Engineer: The target is a flavodoxin-like fold domain-containing protein from Bacilli.

Target sequence: MNTTVLIGHPYPKSYNYAILERVKEKTNATVINLIEDNFNPAMLSNDLAGFSRGNFADPLVGKYQNILSQTDKLIIITPIWWYGLPAIYKGFLDKVMLKGFSYREESGRLVGTLNNIKETILITTAESPKWYIKYFASNPIRTLRKRVFKDMGLKNVKWVHLGNITKTSDKNRNKFLDYVERIS

Starting minibinder: SELERLVRENGDVYDIPASEAALRDLEATRRAMERGEAVEQGQSEAELRLLREVIAIRKRILAELRRQ

Computed backbone of the complex, before any changes:
Amino acid sequence: MNTTVLIGHPYPKSYNYAILERVKEKTNATVINLIEDNFNPAMLSNDLAGFSRGNFADPLVGKYQNILSQTDKLIIITPIWWYGLPAIYKGFLDKVMLKGFSYREESGRLVGTLNNIKETILITTAESPKWYIKYFASNPIRTLRKRVFKDMGLKNVKWVHLGNITKTSDKNRNKFLDYVERIS
Amino acid sequence: SELERLVRENGDVYDIPASEAALRDLEATRRAMERGEAVEQGQSEAELRLLREVIAIRKRILAELRRQ
């Protein structure tokens, strides 16, 4: 079982890194840390030059594709900012999930090709509780799970969330970390 | 009220099947929060009070729709 964790929170004391440490207590995961790699999230003209052919200019893209091609379980640890992915995570999707790697065209349809990844866990943190995101924020995580990840071939994406991040109790935080460890 | 206005504007409250599904999920969430088992929600008394109010409002809206 090859587990990969994707993390890119810019603040070392973020609770995202506490979550990462609990995942690492359960599994010998390969960690993609977009901040430590100094990953550039912007699609620039040289990134687009071969885009339609699935080519990339950034050597980190090749590194990440190689890691993902050998991954059985993917864990993504991210805050929710503006009810979406932070720019560095969106840039990861934009630059890495290319034609010929995460999808192909077949008979006028897109077919996702990351079928080696059998399980995906999206772990999010926010001030908002999960019920609020689902029912007052137009459920942006549903679109991410049911369209974006599905179109790449990532099936059965589990969404795990820690809400009320700054005000919740240490007891609740520890219960959440125990849950994360169990599902890792 | 302001909360009711926000629920009507931002919730999926006018599609009866969707509203029924959302209420089932919200009620399950409320019960789990009351038992201290809703770790994903942050387990706040203030959030539980808000959730109870939202559920009550949505039930009234659904009852209104069913009478039409």

Analyst: The structures and effects on binding are a prediction model's presumably sensible guesses, and none is measured.

Engineer: What does V7Y do in the binder's first helix?

Analyst: It is predicted to be strongly deleterious. V7 rests against the target's F136, and with tyrosine there the binder has no reliable placement on the target. The site probably suits a compact hydrophobic group and lacks room for a large ring.

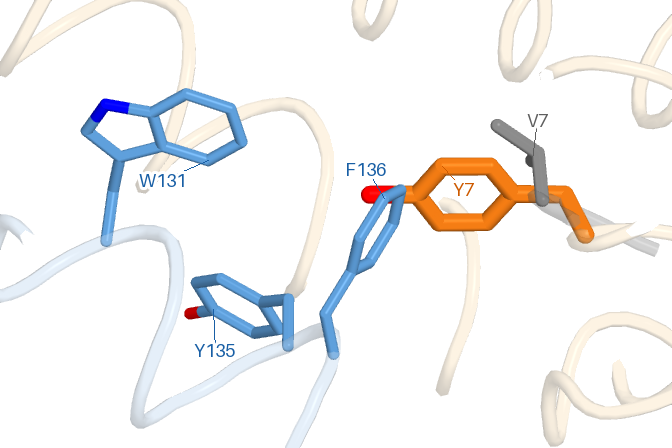
V7Y overlaid on the baseline pose, with the old side chain gray, the new one orange, and target residues W131, Y135 and F136 blue. Each close-up shows one of several predicted models, with close polar atoms joined by dashes; the text counts only contacts that most of the models share.

Engineer: And V54L, in the third helix?

Analyst: That candidate ranks far lower than the baseline. V54 touches both W131 and F136 of the target, whereas the leucine version yields no trustworthy complex. Leucine is also hydrophobic, so its extra carbon or different branching likely spoils a close fit against the rings.

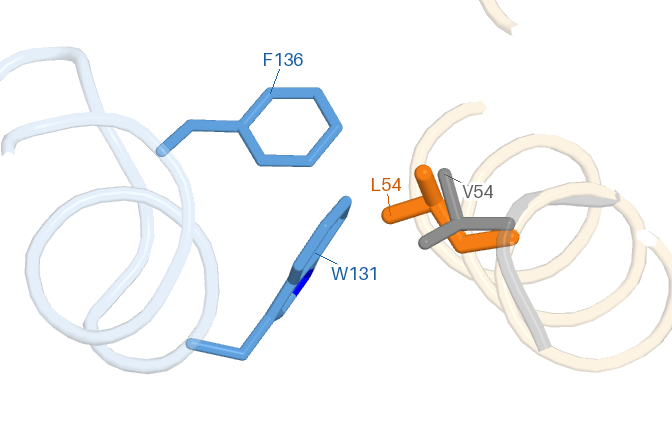
V54L overlaid on the baseline pose, with target residues W131 and F136.

Engineer: How does L6R fare in the first helix?

Analyst: It is expected to enhance affinity, and it joins the baseline. L6 has no consistent contact with the target, while R6 hydrogen bonds to the target's Y132 and lies against its F136. Arginine plausibly suits this aromatic patch because its long stem can cover a ring while its polar tip reaches a hydrogen bond partner.

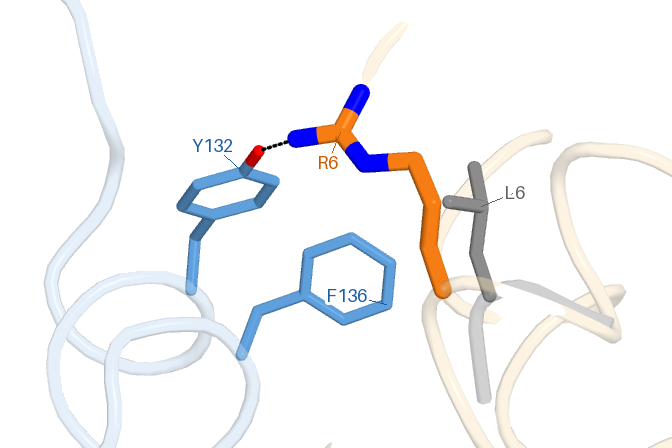
L6R with target residues Y132 and F136.

Engineer: What about E40Y, in the loop between the second and third helices?

Analyst: The prediction is a large loss of affinity. E40 sits against the target's K130 and H161, forms a salt bridge with that lysine and hydrogen bonds to the H161 backbone. Its own backbone also pairs with that of target G163. Y40 holds no lasting contact at all. In addition, binder R6 loses its bond to target Y132, and binder V39 lets go of target N172 and F176. The glutamate appears to anchor the loop.

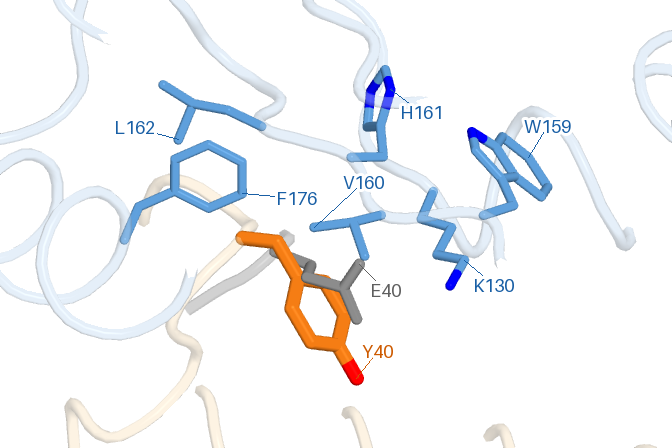
E40Y with target residues K130, W159, V160, H161, L162 and F176.

Engineer: What happens next door with Q41E?

Analyst: This mutation is predicted to be beneficial, so the baseline now carries L6R+Q41E. Q41 touches the target's K130 and hydrogen bonds to the backbone of its K130 and W131. E41 preserves all that and also nestles against target P129 and W131. A carboxylate is a good acceptor for backbone NH groups, and the nearby lysine may favor its negative charge.

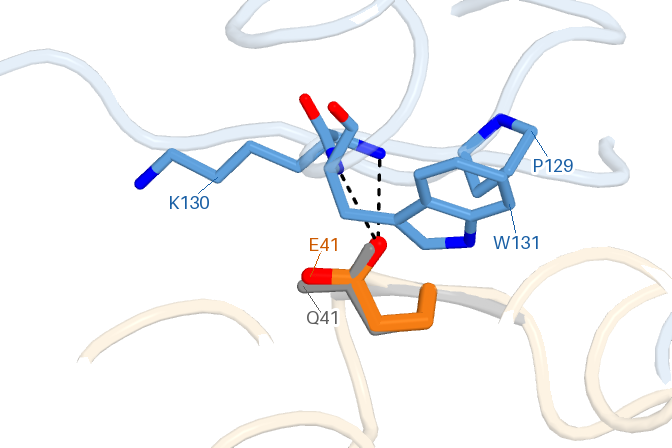
Q41E with target residues P129, K130 and W131.

Engineer: How does A22L in the second helix compare?

Analyst: It ranks far lower. Both alanine and leucine meet the target's Y135, but with leucine the binder's L3 and R6 come away from target F136. The larger side chain may act as a wedge that shifts the first helix, so keeping a local contact need not preserve the wider fit.

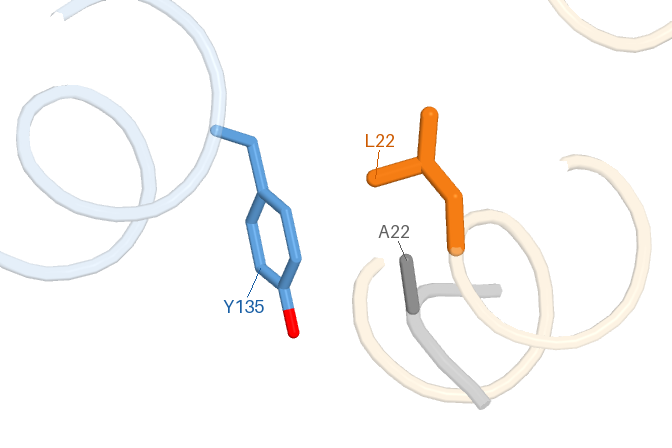
A22L with target residue Y135.

Engineer: And M33A, further along that helix?

Analyst: It is expected to reduce affinity. Neither residue contacts the target consistently. The candidate even gains hydrogen bonds, from binder N10 to the backbone of target F136 and from binder R58 to that of target Y135, so the contacts do not explain the result. Methionine might help support the binder's own fold.

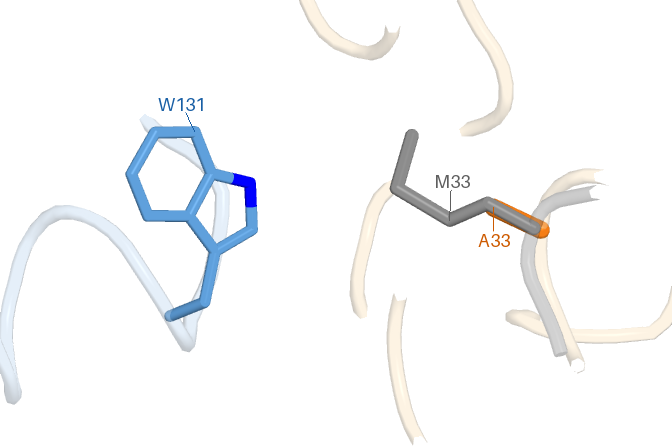
M33A with target residue W131.

Engineer: What is the outcome for L51I in the third helix?

Analyst: It is predicted to be deleterious, and L51 stays. Both isomers lie against the target's W131, so the contacts offer no clear reason. Isoleucine branches closer to the backbone, which may suit the helix or the tryptophan surface less well.

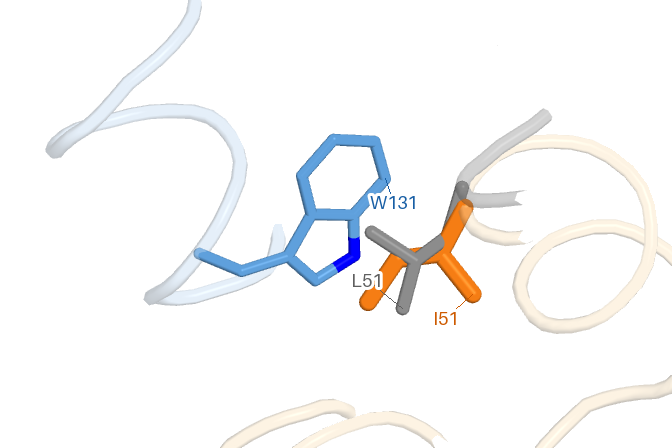
L51I with target residue W131.

Engineer: Back in the loop, what does G42Y do?

Analyst: That candidate falls far below the baseline. The backbone of G42 hydrogen bonds to the target's N164 and T168. Tyrosine touches both but bonds only to N164. Elsewhere, binder G36 gains a backbone bond to target K175, and binder V39 trades target N172 and F176 for Y179. The backbone pairing of binder E40 with target G163 also disappears. Glycine's small size and flexibility probably allow a loop shape that tyrosine disturbs.

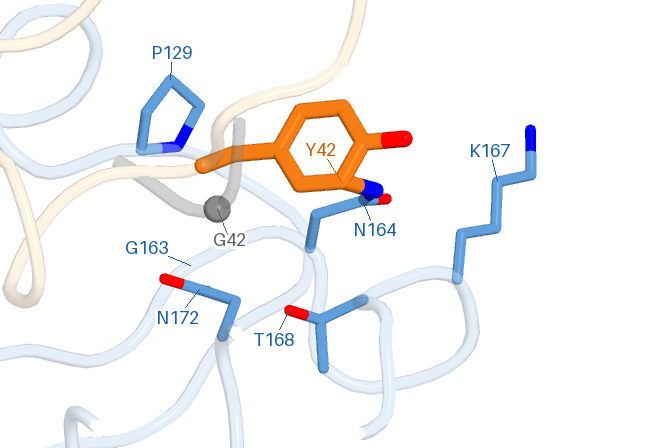
G42Y with target residues P129, G163, N164, K167, T168 and N172.

Engineer: How about D25L in the second helix?

Analyst: Affinity is expected to drop sharply. D25 makes a salt bridge with the target's K134, and it both touches and hydrogen bonds to target Y135. Leucine can supply neither polar interaction, and the prediction finds no convincing bound arrangement. A hydrophobic surface alone seems insufficient here.

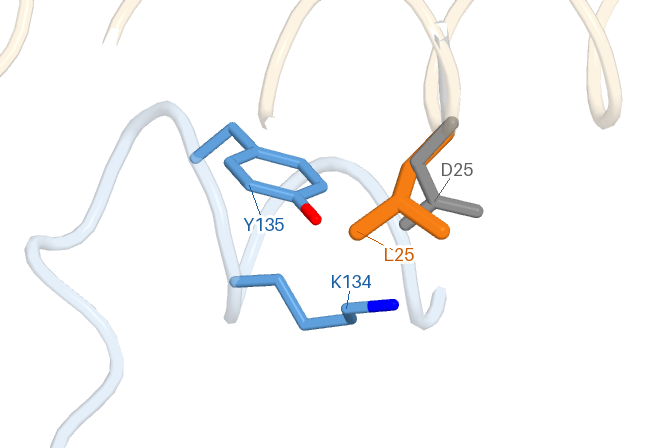
D25L overlaid on the baseline pose, with target residues K134 and Y135.

Engineer: And D25N at the same position?

Analyst: It too is predicted to be strongly deleterious, and the binder's placement is again uncertain. Asparagine is about the size of aspartate and can still hydrogen bond, but it is uncharged. Together, the two mutations suggest that the negative charge facing the target's K134 is what matters.

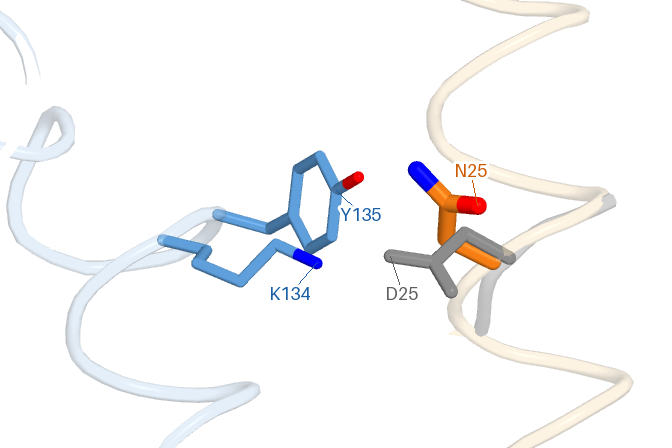
D25N overlaid on the baseline pose, with target residues K134 and Y135.

Engineer: What does E40Y give now that the baseline includes E41?

Analyst: It again ranks far lower. This time Y40 finds the target's F176 and Y179, but gives up the glutamate's links to target K130, H161 and G163. Binder V39 loses target F176, and binder E41 loses its contact with target P129 and its bond to the W131 backbone. A new bond from binder N10 to the backbone of target S138 does not make up for this. The neighboring glutamate apparently cannot stand in for E40.

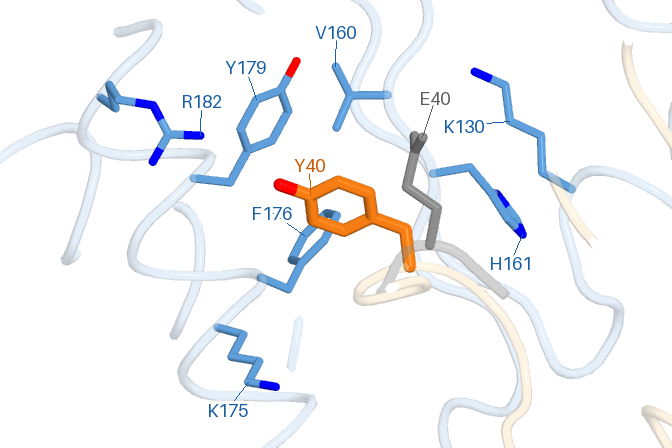
E40Y with target residues K130, V160, H161, K175, F176, Y179 and R182.

Engineer: Where does L26M, in the second helix, come out?

Analyst: It is predicted to be neutral, and the baseline keeps leucine. Either side chain rests on the target's W131 and Y135. Flexible, hydrophobic methionine can presumably adapt to the same space without adding anything.

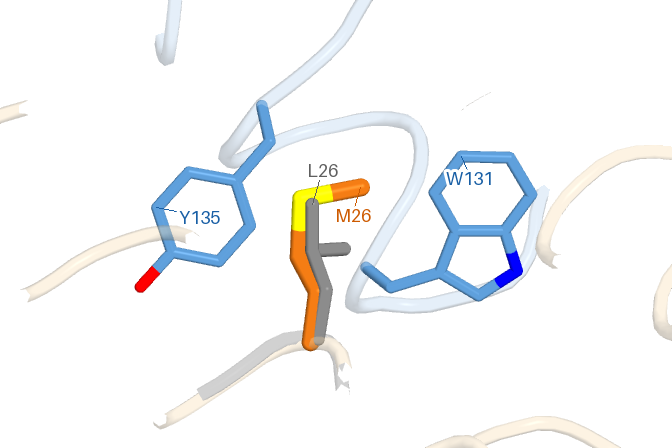
L26M with target residues W131 and Y135.

Engineer: What about E47F in the third helix?

Analyst: It ranks higher and is carried forward. E47 touches only the target's P129, while F47 keeps that contact and adds target Y132. Aromatic rings sit well against both proline and tyrosine, so phenylalanine likely matches this largely nonpolar surface better than a charged group does.

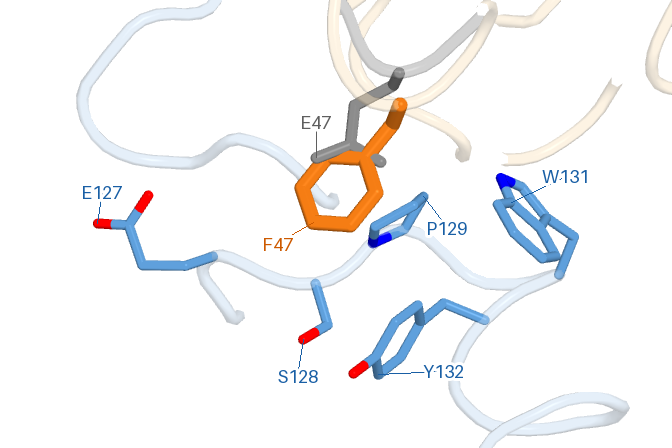
E47F with target residues E127, S128, P129, W131 and Y132.

Engineer: With F47 in place, how does E40Y fare?

Analyst: It is expected to reduce affinity greatly. Y40 retains the backbone pairing with the target's G163 and leans on its F176 and Y179, but the K130 salt bridge and H161 contacts are gone. Binder V39, E41 and G42 also lose, respectively, packing with target F176, packing with W131 and the hydrogen bond to T168. In all three backgrounds, tyrosine seems to remove an anchor and unsettle the surrounding loop.

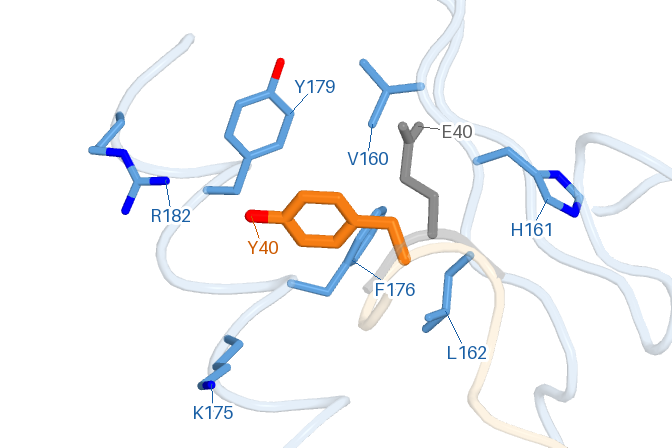
E40Y with target residues V160, H161, L162, K175, F176, Y179 and R182.

Engineer: Which design is best overall?

Analyst: L6R+Q41E+E47F, which ranks far higher than the start and has a confidently predicted interface.

Final sequence: SELERRVRENGDVYDIPASEAALRDLEATRRAMERGEAVEEGQSEAFLRLLREVIAIRKRILAELRRQ

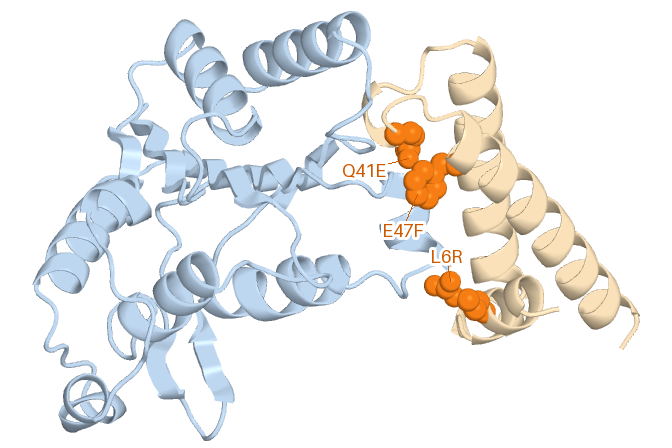
The whole final complex, with the target pale blue, the binder pale orange and the side chains of L6R, Q41E and E47F as orange spheres.

Engineer: What does this target want from a binder?

Analyst: The predictions favor a closely fitted cover over the target's aromatic W131, Y132, Y135 and F136. The binder supplies it through L3, V7, A22, L26, T29, L50, L51 and V54, with methionine tolerated at 26. An aromatic ring at binder position 47 extends the cover over target P129 and Y132. Arginine at 6 reaches target F136, although its hydrogen bond to Y132 is absent from the final complex.

They also favor acidic side chains at three binder positions: D25 for the target's K134 and Y135, E40 for its K130 and the H161 backbone, and E41 for the backbone of K130 and W131. Around the latter two, binder V39 holds target N172, K175 and F176, while G42 bonds to target N164 and T168.

The predictions argue against adding bulk at binder positions 7, 22, 42 and 54, removing the acid at 25 or 40, trimming M33 to alanine, or placing isoleucine at 51. New contacts appear to help when the existing packing and polar anchors stay in place.